# Side-chain preferences of a minibinder against a bacterial tetratricopeptide repeat protein

The target was a bacterial tetratricopeptide repeat protein, or possibly one domain of it. Its binding site lay mainly on helices, with a few loop residues, and combined small and hydrophobic side chains with arginines, tyrosines and histidines.

Target sequence: MIRMYYPGLLGLVLLAGCRTAPVTQAPLTAVNTRLALGDAYLHAGHYDAARYHYDRVLKVQSQHTVALTGMALAAKCDQQPEIAEKYLNLAVNSPSGSDTVVQYVSAYPCLPDNSL

Starting minibinder, 73 residues: QSEHEKRVERYKKEAREENNQLLASGNATKDQLLEVLTKFFDQIEEVVKEGGKVDWEEVSKVNQSLLKAIKAL

Here is the predicted structure of the unmutated complex.
């Protein structure tokens, strides 16, 4: 949740023709909102709250790469390395996954942004 | 106007009012604003699960407004 544009909006447009026809903006809006909430809680160091929102995405898109990556990050930063590895593997092997996810998770600093 | 539409309008009003009250307090935290948005979006999803129709363009405007306030803290 860093810019006005979500990363991957163009990718989401490309995916719109896959399995579910986007008859409304509801599925995209819901997914993007949950991802933004998960990201905000993750950066704040509230890892259970972050996972709550990423899990809500995975309930409707079980192989969503960004949500799986978020689960891995939250688990890594919460010092749960076995859970982090599980979700990292799921993210890498998801349809939009790549070894870039491994590099991103490995380099993630796990420093909450609670500055006043 | 259906009961679901009245609920959505109430949820939008409550979310904006709580956000405004927190910001006006001078002591709002990102966590407090995040919980306002979480509650709002969970409430909207419950209306959808009950079969209610939701104006997603208007819900998106509320979500983005609250996210903007959160980023400003």
């Amino acid at each position: 949740m860093i810019r006005m544009y979500y990363p991957g909006l163009l990718g989401l447009v490309l995916l719109a023709g896959c399995r579910t026809a986007p008859v409304t903006q509801a599925p995209l809006t819901a997914v993007n909102t949950r991802l933004a909430l998960g990201d905000a809680y993750l950066h704040a160091g509230h890892y259970d709250a972050a996972r709550y929102h990423y899990d809500r995405v995975l309930k409707v898109q079980s192989q969503h790469t960004v949500a799986l990556t978020g689960m891995a990050l939250a688990a890594k930063c919460d010092q749960q390395p076995e859970i982090a590895e599980k979700y990292l593997n799921l993210a890498v092997n998801s349809p939009s996954g790549s070894d870039t996810v491994v590099q991103y998770v490995s380099a993630y600093p796990c420093l909450p942004d609670n500055s006043l | 106007q259906s009961e679901h539409e009245k609920r959505v309008e109430r949820y939008k009003k409550e979310a904006r009012e709580e956000n405004n009250q927190l910001l006006a307090s001078g002591n709002a935290t990102k966590d407090q604003l995040l919980e306002v948005l979480t509650k709002f979006f969970d409430q909207i999803e419950e209306v959808v699960k009950e079969g209610g129709k939701v104006d997603w363009e208007e819900v998106s405007k509320v979500n983005q407004s609250l996210l903007k306030a959160i980023k400003a803290l």

All structures and binding outcomes were computed rather than measured. At each step, mutations were made in the best design so far, termed the parent sequence, and the variant was compared with it.

## Step 1: L37K

Within the binder, L37K greatly decreased predicted affinity. Binder L37, on helix 2, had rested against the target's own L37, whereas the lysine variant could not be placed reliably. A charge was probably poorly tolerated at this hydrophobic contact, and the starting design was kept.

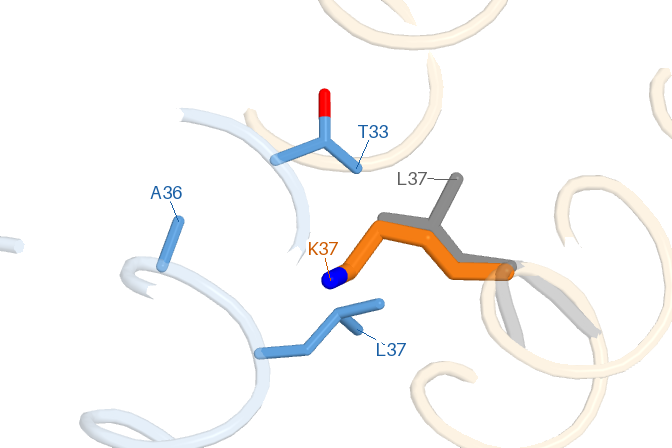
L37K laid onto the earlier pose, with the old side chain gray, the new one orange and target T33, A36 and L37 blue. Only one of the repeated predictions is pictured each time, with dashes for its possible hydrogen bonds; the text goes by what most predictions agree on, which may be fewer bonds.

## Step 2: E45Y+L67G

Under E45Y+L67G, the modelled interaction was strongly disfavoured. Binder E45 on helix 2 had formed salt bridges with target R34 and R56, while binder L67 on helix 3 had contacted target A36. No dependable complex emerged. Losing the charge, losing the leucine or placing flexible glycine in a helix could each have contributed.

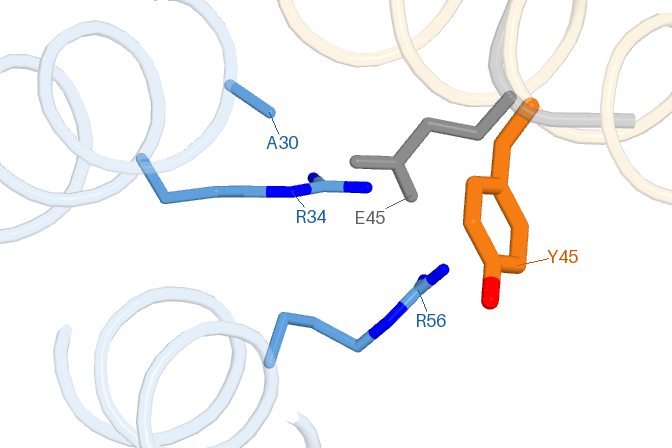
E45Y laid onto the earlier pose, with target A30, R34 and R56.

## Step 3: L37Q

Per the model, L37Q probably impaired recognition severely. The binder lost its leucine opposite target L37, and its placement became uncertain. Since neutral glutamine fared as lysine had, the loss of hydrophobic packing seemed a better explanation than charge alone.

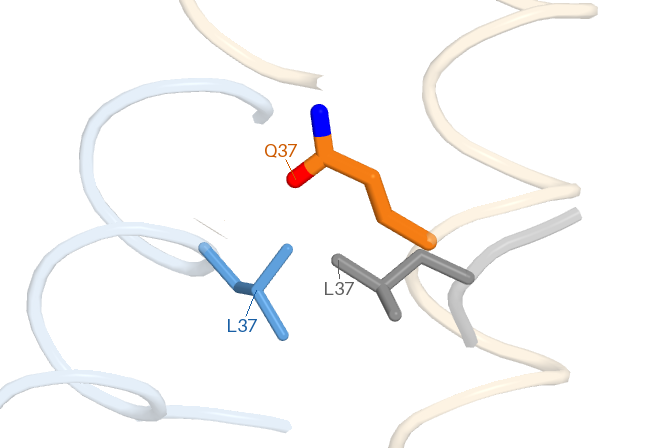
Binder L37Q beside target L37.

## Step 4: D42M

The D42M mutation sharply lowered the binder's computed affinity. On helix 2, D42 had made a salt bridge with target R34 and a hydrogen bond with target Y52. Methionine has no carboxylate to serve these partners, which may explain why no convincing binding mode was found.

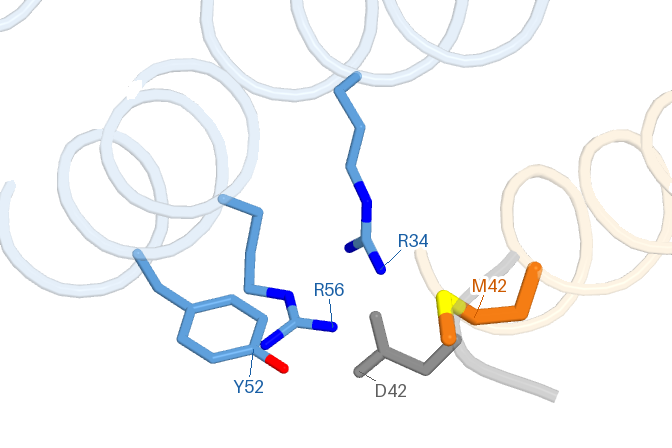
D42M with target R34, Y52 and R56.

## Step 5: E45K

With E45K, interaction was predicted to be heavily disfavoured. The glutamate that had paired with target R34 and R56 became a positive residue, and the binder had no well-defined position. Repulsion from the arginines was a plausible cause.

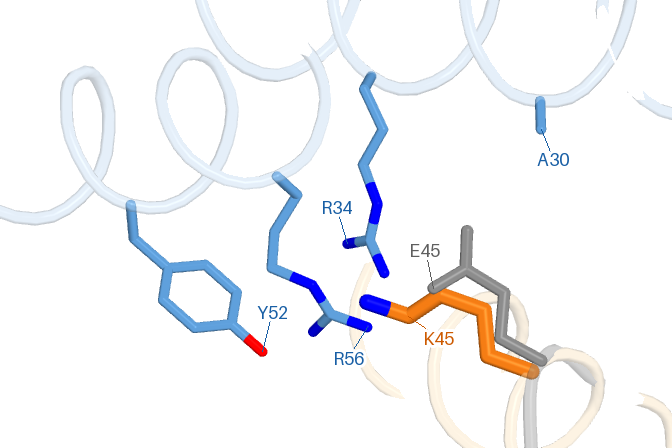
E45K laid onto the earlier pose, with target A30, R34, Y52 and R56.

## Step 6: S60I

According to the model, S60I probably impaired recognition. Binder S60, on helix 3, had only grazed target T29, yet the isoleucine variant gave no reliable complex. So slight a contact did not explain the loss.

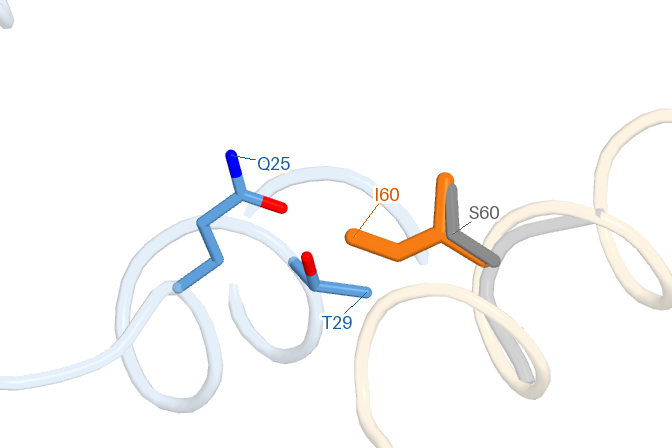
S60I laid onto the earlier pose, with target Q25 and T29.

## Step 7: W56M

Within the binder, W56M decreased expected affinity. The tryptophan on helix 3 had covered target A26 and T29, and with methionine the arrangement of the chains was uncertain. A broad, rigid ring probably suited these small residues better than a narrow, flexible chain. The starting design remained the parent sequence.

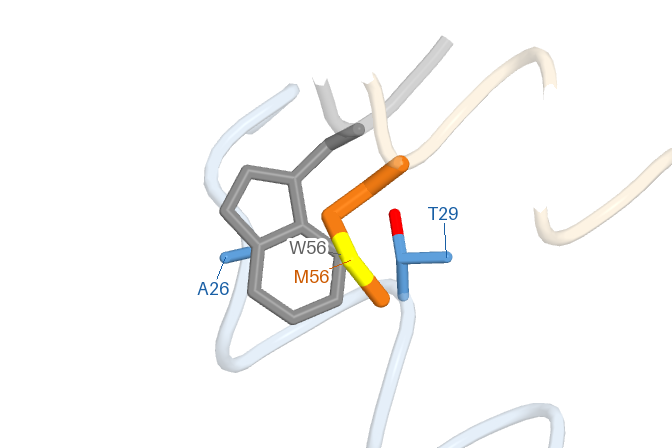
W56M with target A26 and T29.

## Step 8: V48Y

Under V48Y, the predicted interaction was strongly favoured. Binder V48, on helix 2, had made no consistent contact, whereas tyrosine reached target A26. Binder F41 also gained contact with target T29. The longer aromatic side chain appeared to span a gap that valine could not, and the variant became the parent sequence.

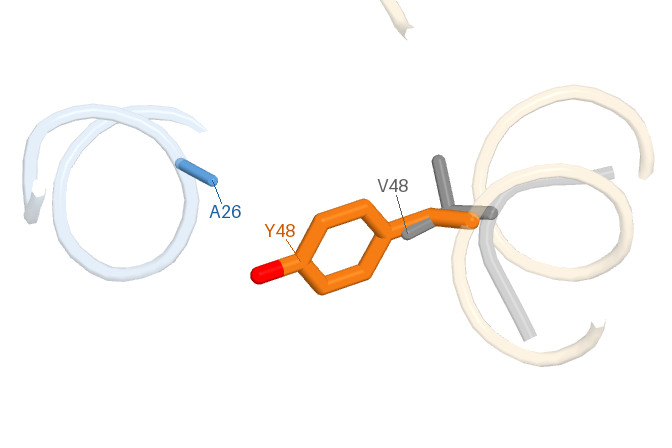
V48Y with target A26.

## Step 9: T38I

Per the model, T38I probably caused a large loss of recognition. In the parent sequence, T38 on helix 2 hydrogen-bonded to target Y41 and H53 and lay against the histidine. The variant could not be positioned with confidence. Isoleucine keeps threonine's branching but is larger and lacks its hydroxyl, suggesting that this spot required a small polar group.

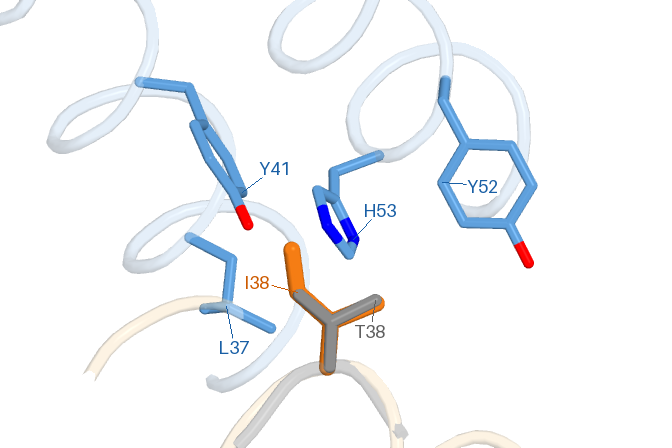
T38I laid onto the earlier pose, with target L37, Y41, Y52 and H53.

## Step 10: D31S

The D31S mutation left predicted affinity essentially unaltered. Serine, on helix 2, still touched target H46 but lost the aspartate's hydrogen bond to it. Elsewhere, binder N63 exchanged its hydrogen bond with target T33 for packing, and binder F41 lost contact with target T29. The bond to the histidine seemed dispensable, but the mutation was not carried forward.

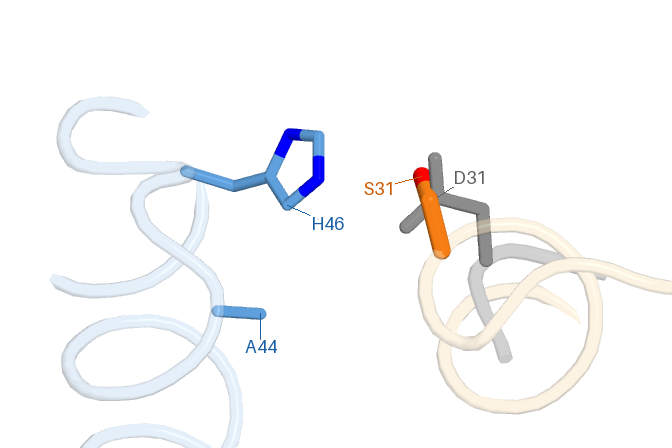
D31S with target A44 and H46.

## Step 11: L34K

In the L34K variant, the computed interaction was strongly disfavoured. Binder L34, on helix 2, had nestled against target A40 and Y41, with a backbone hydrogen bond to the latter. Lysine yielded no trustworthy placement, probably because burying its charge against a methyl group and a ring was costly.

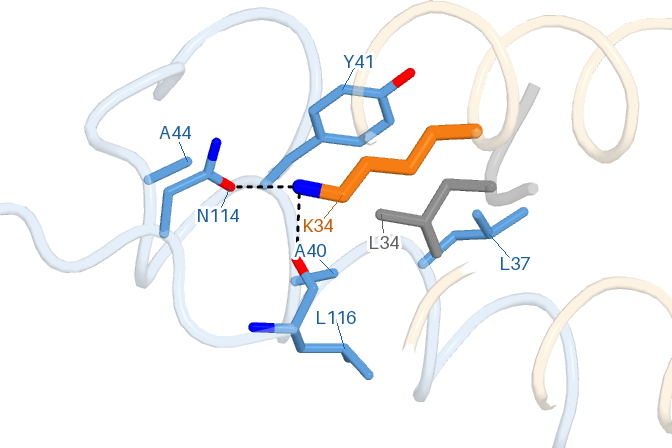
L34K with surrounding target residues, including L37, A40 and Y41.

## Step 12: K12F+S60E

By the model's estimate, K12F+S60E probably enhanced recognition. Binder position 12, on helix 1, made no persistent contact before or after. On helix 3, S60 had no steady partner in this parent sequence, while E60 brushed target T29 and T33, and the binder shifted on the target. These faint contacts did not explain the gain, and neither mutation could be credited alone. Both entered the parent sequence.

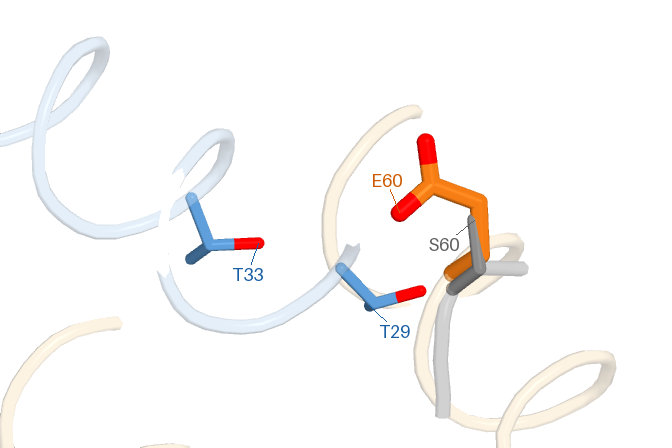
S60E with target T29 and T33, the old binder laid onto the new pose.

## Step 13: L34F

Within the binder, L34F greatly reduced modelled affinity. Leucine's contacts with target A40 and Y41 gave way to an unresolved binding mode. Hydrophobicity alone was apparently insufficient here, and the rigid phenyl ring may have been too bulky.

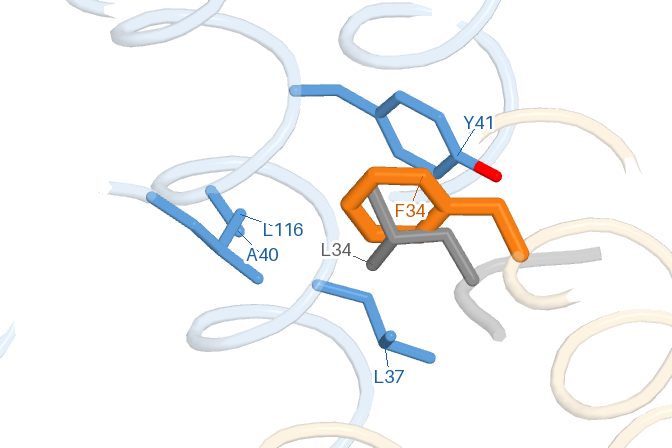
L34F with target L37, A40, Y41 and L116.

## Step 14: L34G

Under L34G, interaction was expected to be far less favourable. Glycine removed the side chain that had met target A40 and Y41, and no credible complex was obtained. It probably left a void at the interface and may also have loosened helix 2.

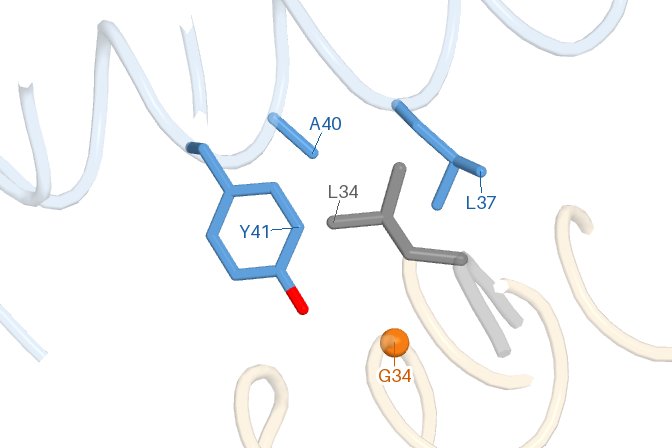
L34G with target L37, A40 and Y41.

## Step 15: F41I

Per the model, F41I probably enhanced recognition. On helix 2, phenylalanine had contacted target A30, T33 and R34, of which isoleucine retained T33 and R34. The binder moved, bringing its L37 against target T33 and its E45 against target A30. The smaller side chain may have let neighbouring residues settle closer. F41I joined the parent sequence.

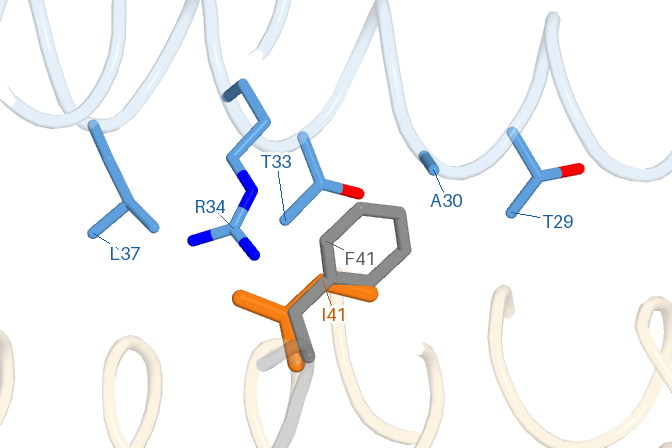
F41I with target T29, A30, T33, R34 and L37.

## Step 16: L34V

The L34V mutation greatly decreased predicted affinity. Valine touched target L37 and Y41 but lost leucine's contact with target A40 and the backbone hydrogen bond to target Y41. Hydrogen bonds from binder D31 to target H46 and binder T38 to target Y41 also disappeared, although D31 gained contact with target L116. The shorter, β-branched residue apparently disturbed the surrounding fit, so leucine was retained.

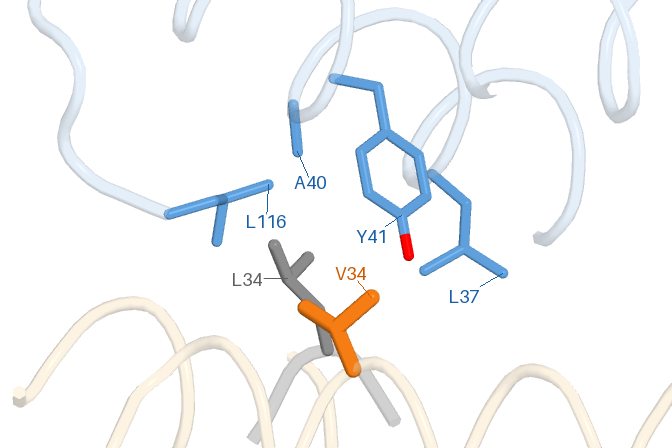
L34V with target L37, A40, Y41 and L116.

## Step 17: F12K+Y48V

Under F12K+Y48V, the modelled interaction was largely unaffected. Binder position 12 again had no lasting contact, and V48 gave up tyrosine's contact with target A26. Given the earlier gain from V48Y, the tyrosine may have mattered less once I41 and E60 were present, or the reversions may have offset each other. The parent sequence kept F12 and Y48.

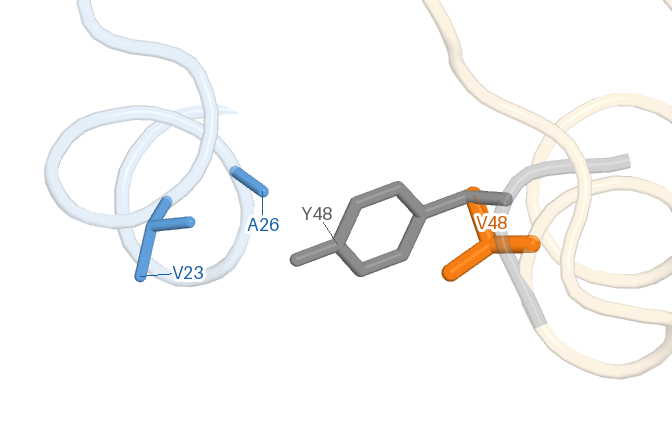
Y48V with target V23 and A26.

## Step 18: E45T

According to the model, E45T probably left recognition intact. Glutamate's salt bridges with target R34 and R56 and its contact with target A30 were replaced by a hydrogen bond to R34, and binder I41 lost contact with that arginine. Binder D42 may have supplied enough negative charge for a small, neutral polar neighbour to suffice. The mutation was not adopted.

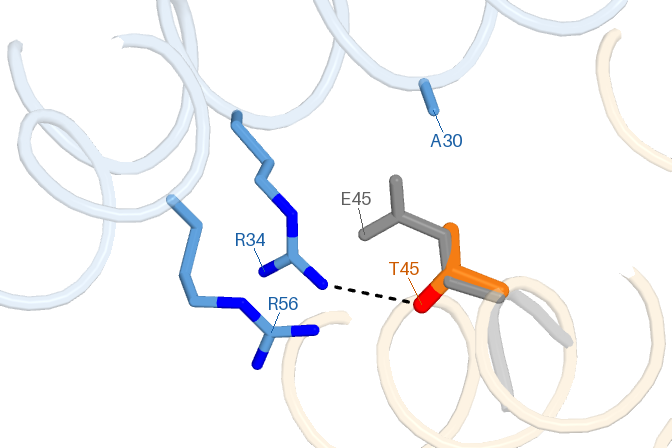
E45T with target A30, R34 and R56, the old binder laid onto the new pose.

## Step 19: K53E

Within the binder, K53E did not appreciably alter computed affinity. This loop lysine had only skimmed target R19, and glutamate found no regular partner. Reversing the charge probably mattered little so near the edge of the interface, and the parent sequence stood.

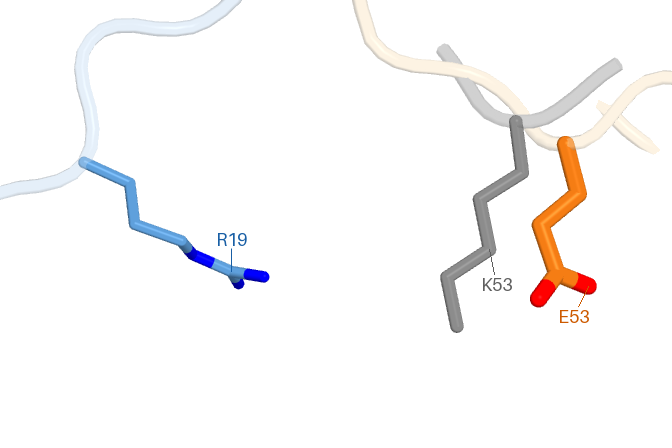
K53E with target R19.

## The final design: K12F+F41I+V48Y+S60E

The best design carried K12F+F41I+V48Y+S60E. It was predicted to bind far better than the starting design, with a confidently modelled interface.

Final sequence: QSEHEKRVERYFKEAREENNQLLASGNATKDQLLEVLTKFIDQIEEVYKEGGKVDWEEVEKVNQSLLKAIKAL

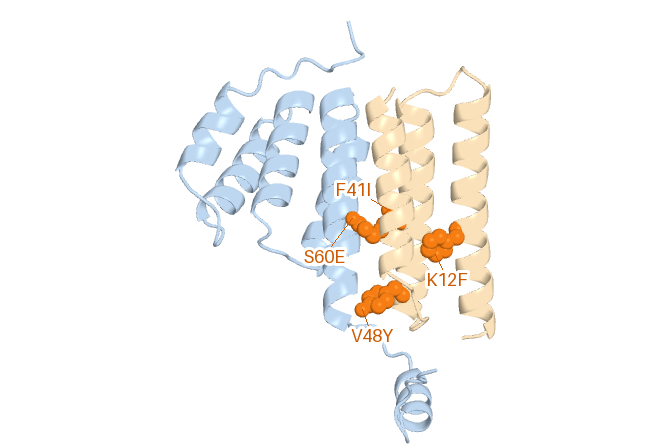
The final complex, with the target pale blue, the binder pale orange and side chains that differ from the start as orange spheres.

## What the predictions favoured

Binder helix 2 carried most of the interface, and the predictions favoured closely fitting aliphatic residues along it. Position 34 preferred leucine against target A40 and Y41, with lysine, phenylalanine, glycine and valine all far worse. Position 37 preferred leucine to polar or charged residues beside target L37. At position 41, isoleucine against target T33 and R34 outperformed the larger phenylalanine.

Among the binder's polar positions, the predictions favoured threonine at 38, bonded to target Y41 and H53, and aspartate at 42, engaging target R34, Y52 and R56. The hydrophobic replacement tried at each was costly. Position 45 accepted glutamate or, in the final background, threonine, whereas a positive charge facing the arginines was best avoided.

On helix 3, tryptophan was preferred to methionine at 56, over target A26, T29 and A30. Binder N63 and L67 contacted target T33 and A36 respectively, but neither was tested alone. Isoleucine at 60 was unfavourable, and glutamate there was introduced only alongside F12, as a beneficial pair. Tyrosine at 48 helped greatly in the starting background, though it could later be reverted together with F12 at no clear cost. Binder positions 31 and 53 tolerated the mutations tried, suggesting more freedom at the margins than along the middle of helix 2.